How can a small protein cover a patch of greasy side chains without stranding the charged ones around it? That is the problem at this site on a low molecular weight protein tyrosine phosphatase from Paenibacillus. All structures and outcomes here are a model's predictions, untested by experiment.

Target: MKHILFVCTGNTCRSPMAEALLRKLATERGISLEVRSAGVAAMEGTSISHHAEAVLRDHEIYDSLTSSSLRSETVEWSDLILTLTGSHKQHVIHNFPHAADKTFTLKEFTEDDERYLRICRN

Starting binder: DEEEEEELEEFLEEIVDKVDEAAEEFNPKLSPKFRKKRERIVRRVRKEKGLSDSEKLRLIAKRVQLVAVIYQAAVIMDEFEEALDEEDEDQ

Predicted structure:
Amino acid sequence: MKHILFVCTGNTCRSPMAEALLRKLATERGISLEVRSAGVAAMEGTSISHHAEAVLRDHEIYDSLTSSSLRSETVEWSDLILTLTGSHKQHVIHNFPHAADKTFTLKEFTEDDERYLRICRN
Amino acid sequence: DEEEEEELEEFLEEIVDKVDEAAEEFNPKLSPKFRKKRERIVRRVRKEKGLSDSEKLRLIAKRVQLVAVIYQAAVIMDEFEEALDEEDEDQ
Repeated sequence: MKHILFVCTGNTCRSPMAEALLRKLATERGISLEVRSAGVAAMEGTSISHHAEAVLRDHEIYDSLTSSSLRSETVEWSDLILTLTGSHKQHVIHNFPHAADKTFTLKEFTEDDERYLRICRN
Repeated sequence: DEEEEEELEEFLEEIVDKVDEAAEEFNPKLSPKFRKKRERIVRRVRKEKGLSDSEKLRLIAKRVQLVAVIYQAAVIMDEFEEALDEEDEDQ
């Protein structure tokens, strides 16, 4: 159980930052996770924004990241989908209804949503 | 089995202490929310039928560690979003 997908609009800022950050934190704690990110309106292969790179660098994250579109393959790969906004969540559920049970906003996931307990069963 | 349950409680307490220390180091104002979430995880897994005490402990540890690392990421992302406000198309 270890496949996490972050989703935002262009996959040039918030979702790649969340991806790189979670990967770093999981490695530091010895937690086995696979993390990716994607955008609902991404241009494939675009570098993340310079501002996002600078913020990541301030946290000693030097990964070279490029944008990916939100694709059914990546949705199916994921065990948990974390979106940066409610609008992103609705987009994922609208286009991939079968993923509804594993899709949460990041804020929703961290406050009070027990559906994530099913994802961690194994 | 009382000895296995006692070992389970000691192991869980140790994990909880390490995770709580990390959460407080990163953002002490948000650690109460994480502690509440952690308690809910423990309560839910203890109610699971068909799992041994050992299986319950391992499930609790996995879920608490996963939630803790995602929570830590979410807290840091709030700081990132403040830094990104004017230039992020995702905003």

The 91-residue binder lays its third helix along the target's M17, L21, L22 and L25, while its second helix meets the stretch from F109 to L117. Each mutant is made from the baseline, the best design so far, and its changes are kept only if it does better.

## Mutant 1

Q: Will R63F and D90P let the binder engage the target more strongly?

A: No, the prediction is much weaker, with no reliable binding position. Binder R63 ordinarily hydrogen-bonds to the backbone of target L117, which a phenylalanine side chain cannot do. Proline also stiffens the tail where D90 meets the target's R14. Either could be responsible.

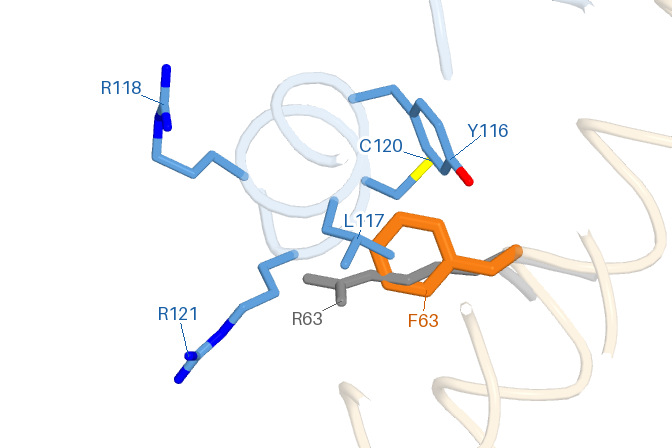
R63F near target L117, C120 and R121, with the old side chain gray, the new one orange and target residues blue. Dashes in these pictures mark polar contacts in a single prediction; the text counts only contacts that most of the models share.

## Mutant 2

Q: Suppose you need a binder at least as good as the baseline. Does R44A, Q72E, A73Q and I76G clear that bar?

A: No, it is predicted to fall far short, and cannot be placed with confidence. Binder A73 and I76 both rest against target L21, so a polar glutamine and a helix-loosening glycine probably suit that spot poorly. The other changes alter partners of the target's E114 and R29.

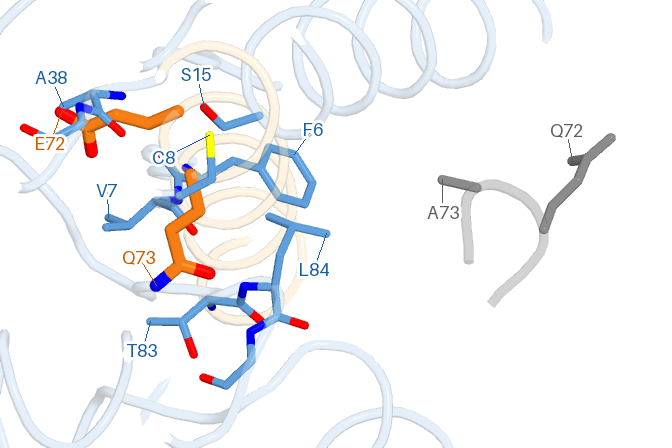
Q72E and A73Q, laid onto the earlier design's pose, with target F6, V7, C8 and S15.

## Mutant 3

Q: True or false: relative to the baseline, A68W, V69N, I76T and L84Q would favor binding?

A: False; they are expected to disfavor it heavily, leaving the pose uncertain. Binder V69, I76 and L84 cover the target's L22, L21 and M17, respectively. Polar replacements would have to shed water for little return, and tryptophan adds bulk where A68 has no lasting contact.

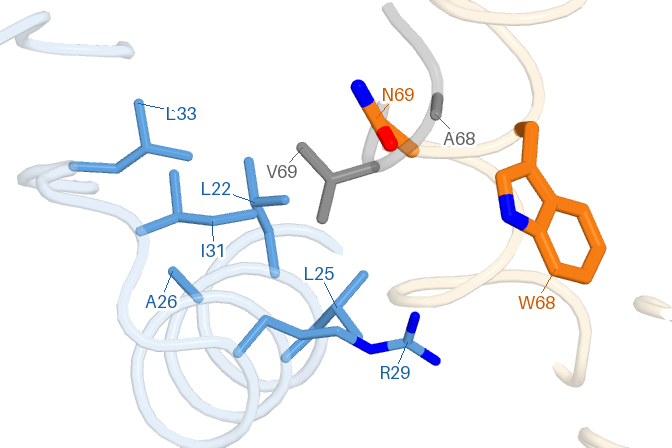
V69N and A68W near target L22, L25, R29 and I31.

## Mutant 4

Q: Do R44D and E89V do anything to binding at all?

A: Yes, they strengthen it in the model, and both enter the baseline. The contacts don't explain why. Binder position 44 gives up a salt bridge with target E114 and now only grazes L117, while position 89 has no persistent partner before or after.

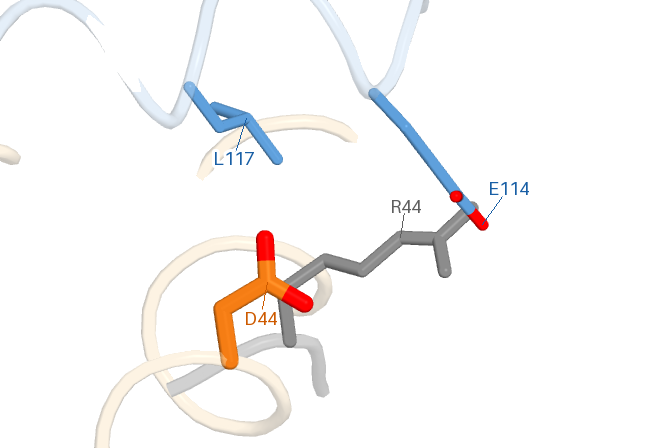
R44D beside target E114 and L117.

## Mutant 5

Q: Will V69M and Y71T let the binder hold the target more strongly?

A: No, less strongly, by prediction. Methionine adds the target's A26 to valine's partners, but threonine hardly reaches target T110, which tyrosine covered. The binder shifts, and its M77 and F80 leave target L21, perhaps a poor trade.

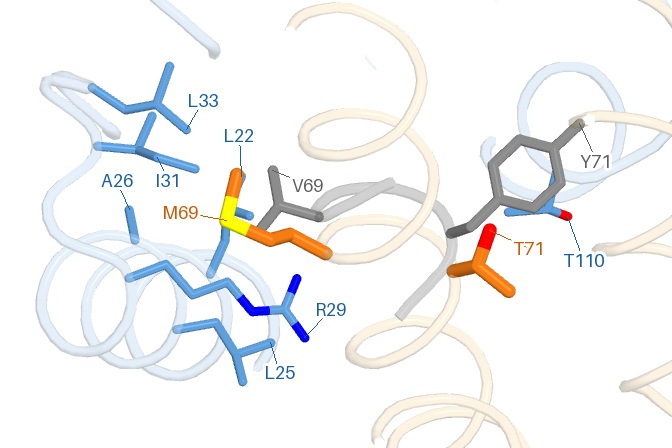
V69M and Y71T with target L22, L25, A26 and T110.

## Mutant 6

Q: Does the mutant with A22Y and A74V at least equal the baseline?

A: No, its predicted binding falls short. Binder position 22 still just brushes target R29, and position 74 still meets target L106. Binder M77, however, loses L106, so the bulkier valine may crowd their shared space.

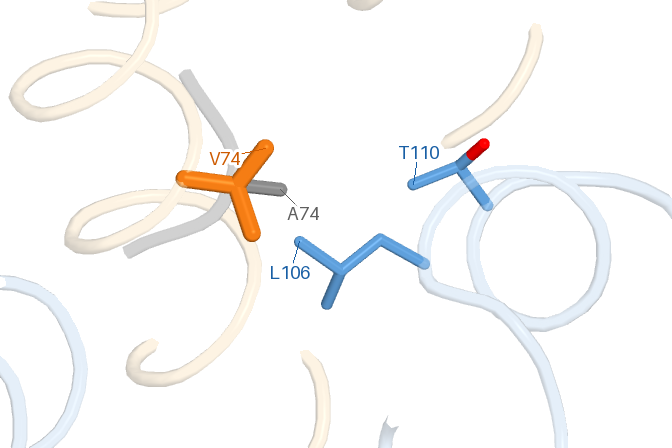
A74V against target L106 and T110.

## Mutant 7

Q: True or false: Q65I and Q72M would favor binding?

A: False; modelled binding is far worse, with no dependable pose. Binder Q65 lies against target I31, where a branched isoleucine may fit badly. Q72M removes a hydrogen bond to target R29, but this pair cannot show whether that matters.

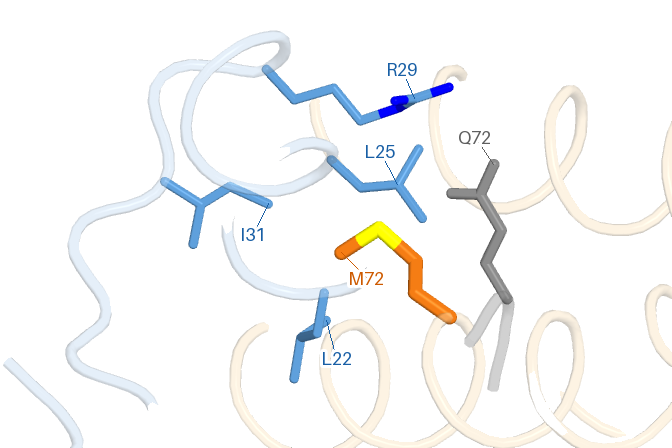
Q72M near target L25, R29 and I31.

## Mutant 8

Q: Do A22I and K37M affect binding?

A: Not really; they are predicted to be neutral, so neither is kept. Isoleucine makes fuller contact with target R29. Methionine leans on target Y116 but gives up lysine's hydrogen bonds to the backbone of F109 and E111. Gains and losses may cancel.

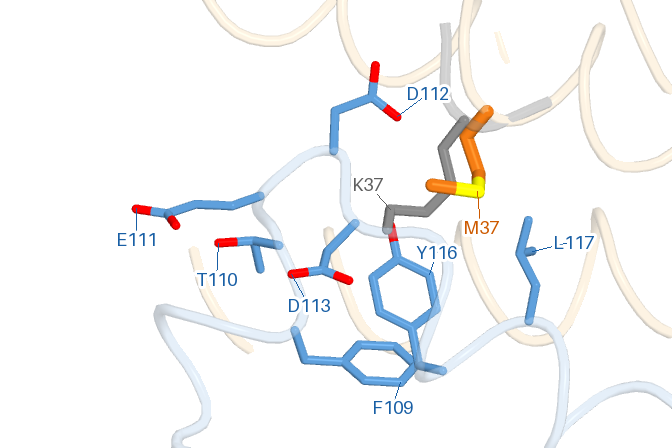
K37M with target F109, E111, Y116 and L117.

## Mutant 9

Q: Will L84M alone let the binder engage more strongly?

A: No, it is computed to bind less strongly. Methionine keeps leucine's partners, the target's C13, M17 and H51, and adds R14. Yet binder F80 loses target L21 and L56, and binder K37 loses its bond to target F109. The longer side chain seems to unsettle the fit elsewhere.

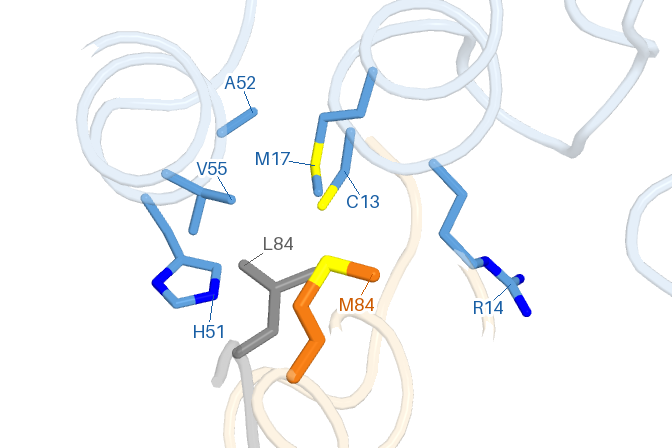
L84M among target C13, R14, M17 and H51.

## Mutant 10

Q: Does A22E, R63W, I70W and E81Y meet the baseline's standard?

A: No, the prediction misses it widely and offers no trustworthy pose. Binder I70 nestles against target L22 and F109, where tryptophan may be too large. Binder R63's hydrogen bond, now to the backbone of target C120, is also at risk, and the other changes alter neighbors of the target's R29 and R14.

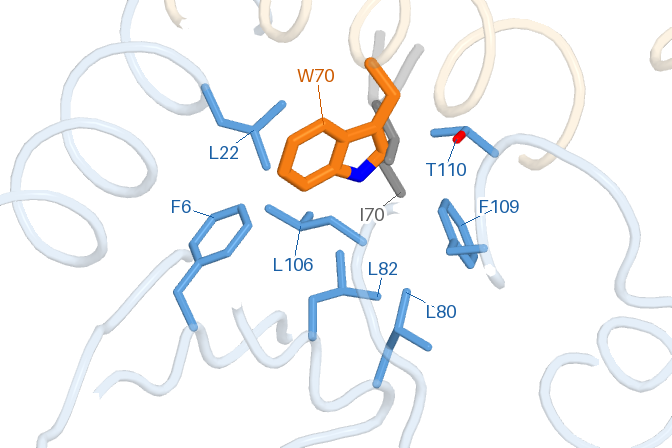
I70W among target L22, L82, L106 and F109.

## Mutant 11

Q: True or false: K18R, E21Q, A74G and M77Q would favor binding?

A: False; they would sharply disfavor it, according to a model that cannot settle on a pose. Binder M77 spans the target's R14, M17, A18, L21 and L106. Glutamine brings a polar amide into this largely greasy hollow, and glycine removes A74's methyl from beside L106. These are likelier causes than the other two changes, at positions without regular target contact.

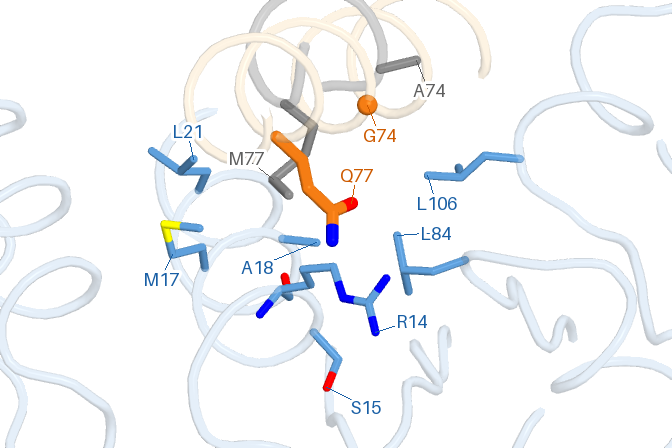
M77Q and A74G with target M17, A18, L21 and L106.

## Mutant 12

Q: Do K37P, R40H, V67I and M77L make any difference to binding?

A: Yes, they greatly weaken predicted binding, and the placement becomes unreliable. Proline may break the binder's second helix, and histidine is a poor substitute in R40's salt bridge with target E114. Leucine is shaped differently from methionine, but its effect cannot be separated from the rest.

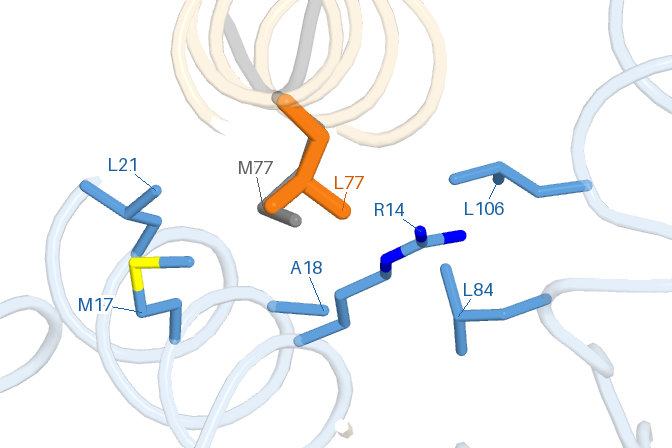
M77L with target R14, M17, A18 and L21.

## Mutant 13

Q: Will E25D, K36R, V69L and Y71A give a stronger grip?

A: No, a far weaker one is expected, and no convincing pose emerges. Leucine may overfill binder V69's place against target L22 and L25. The mutant also alters the binder's contacts with target T110 and D112, so the cause remains open.

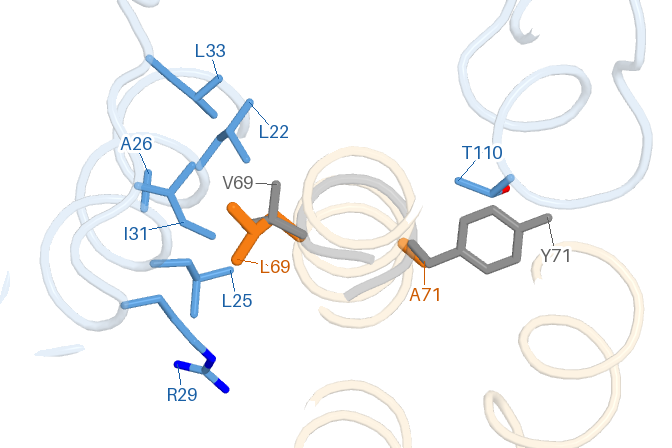
V69L and Y71A near target L22, L25, I31 and T110.

## Mutant 14

Q: Does K33N, K62E, L66I and Q72L clear the bar set by the baseline?

A: Yes, it surpasses it in predicted binding, and all four changes carry forward. In a shifted pose, binder E62, previously a lysine without a partner, forms a salt bridge with target K2. Binder I66 adds target M1, and binder N33 hydrogen-bonds through backbone with target D112. Binder L72 keeps target L25 without the hydrogen bond to R29, so that bond appears dispensable. Charge pairing may help, though no change is tested alone.

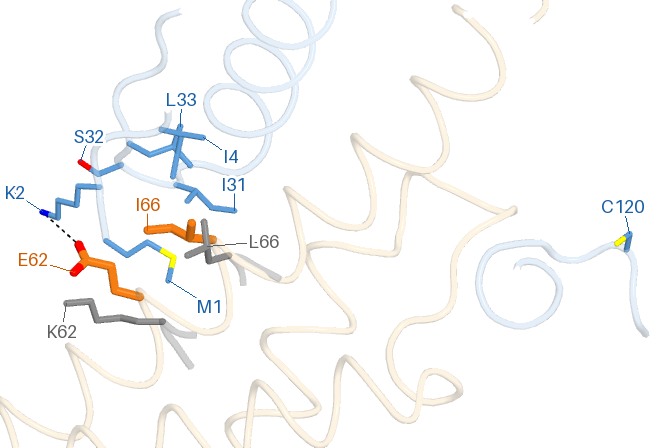
L66I and K62E beside target M1, K2 and L33.

## Mutant 15

Q: True or false: L30K, V69I, D90R and Q91E would favor binding?

A: False; the model has them disfavoring it. D90R removes a salt bridge with target R14 and offers that arginine a like charge. Q91E loses backbone hydrogen bonding to target N11 and T12, while V69I trades target I31 for A26 and R29. The tail's lost bonds are plausible causes.

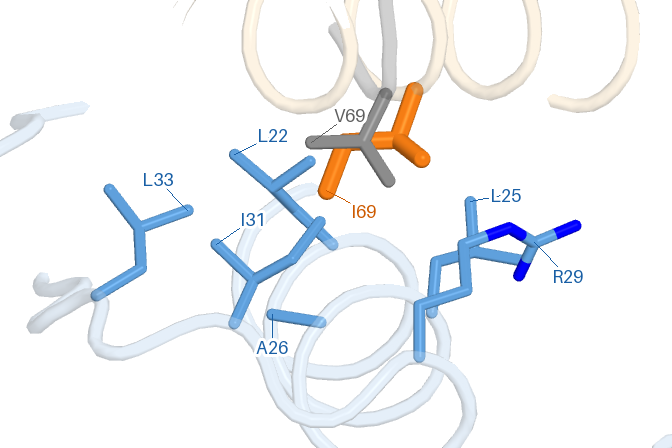
V69I with target L22, L25, A26 and R29.

## Mutant 16

Q: Does Q65G do anything to binding?

A: Yes, it strengthens predicted binding and joins the baseline. Glutamine lay against target I31. Glycine scarcely meets it, but binder F11 now does. Removing the side chain apparently makes room for a better hydrophobic partner, which would also fit the earlier setback involving Q65I.

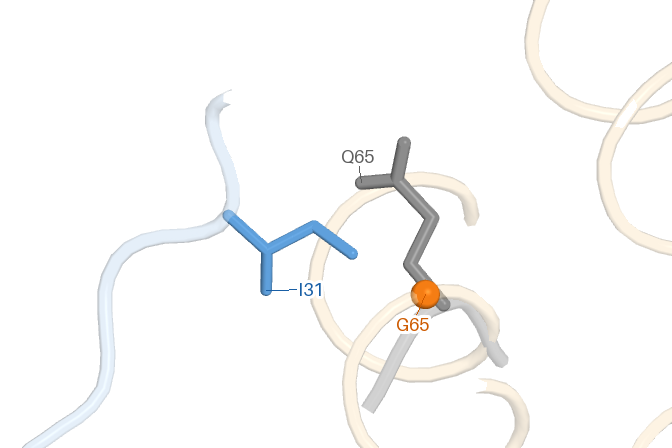
Q65G beside target I31.

## Mutant 17

Q: Will E87M let the binder engage more strongly?

A: No, about as strongly in the model, so glutamate stays. Methionine retains target H51 and adds V55, but extra greasy contact at this edge seems to buy little.

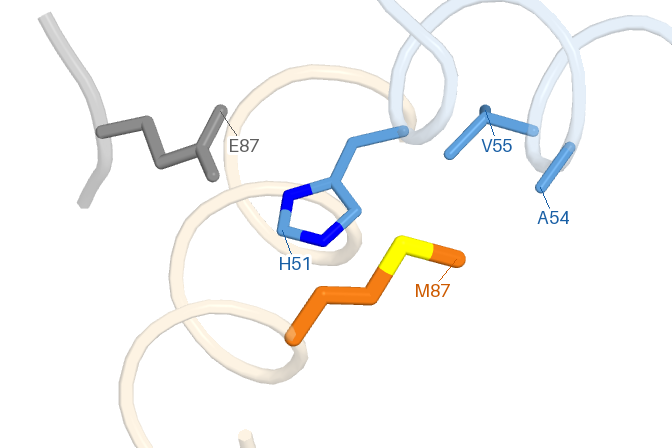
E87M near target H51, A54 and V55, with the old binder laid onto the new pose.

## Mutant 18

Q: Is the mutant with I15L, K18E, S54L and Y71N at least as good as the baseline?

A: Yes, it is predicted to surpass it, and all four changes are kept. Binder position 18 goes from a lysine skimming target R29 to a glutamate forming a salt bridge with it, a plausible gain. Binder N71 keeps target T110 but lets go of F109, so a ring is not essential there. Binder L15 lightly meets target R29 and I31, and L54 has no stable partner. The credit cannot be divided.

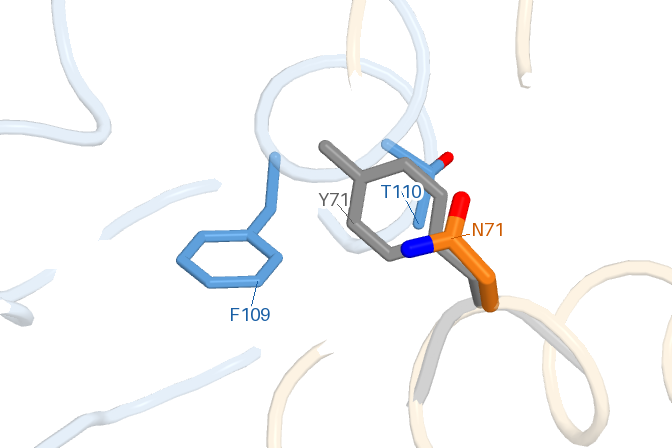
Y71N beside target F109 and T110.

## What this target wants

Mutant 18 is the best design overall, with a confidently modelled interface and far better predicted binding than the start.

Final binder: DEEEEEELEEFLEELVDEVDEAAEEFNPKLSPNFRKKRERIVRDVRKEKGLSDLEKLRLIAERVGIVAVINLAAVIMDEFEEALDEEDVDQ

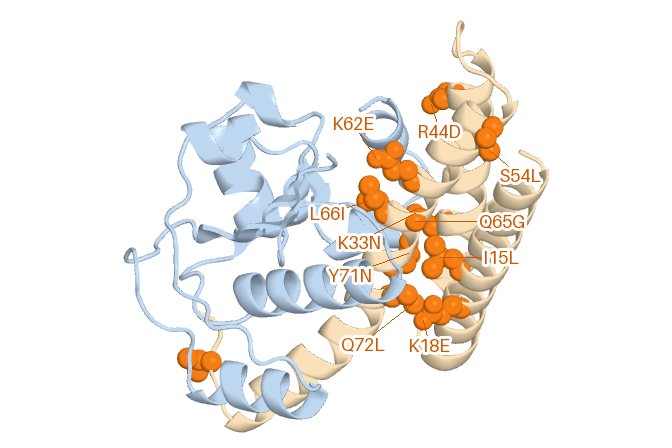
The final complex, with the target pale blue, the binder pale orange and side chains that differ from the start as orange spheres.

The predictions favor a closely fitted hydrophobic stripe on the binder's third helix. V69 and I70 cover target L22, small A73 and A74 sit against L21 and L106, and I76, M77, F80 and L84 cover the surface around target L21 and M17. Every mutant that alters this stripe does worse, although only L84M is tested alone. Just beside it, glycine at binder position 65 is favored, probably because it lets F11 reach target I31.

Around the rim, the predictions favor complementary polar groups: binder E18 for target R29, binder D90 for target R14, and binder N33, K37 and R63 for the target backbone around F109 and C120. They argue against adding polarity, extra bulk or glycine within the stripe, and against positive charges facing the target's arginines.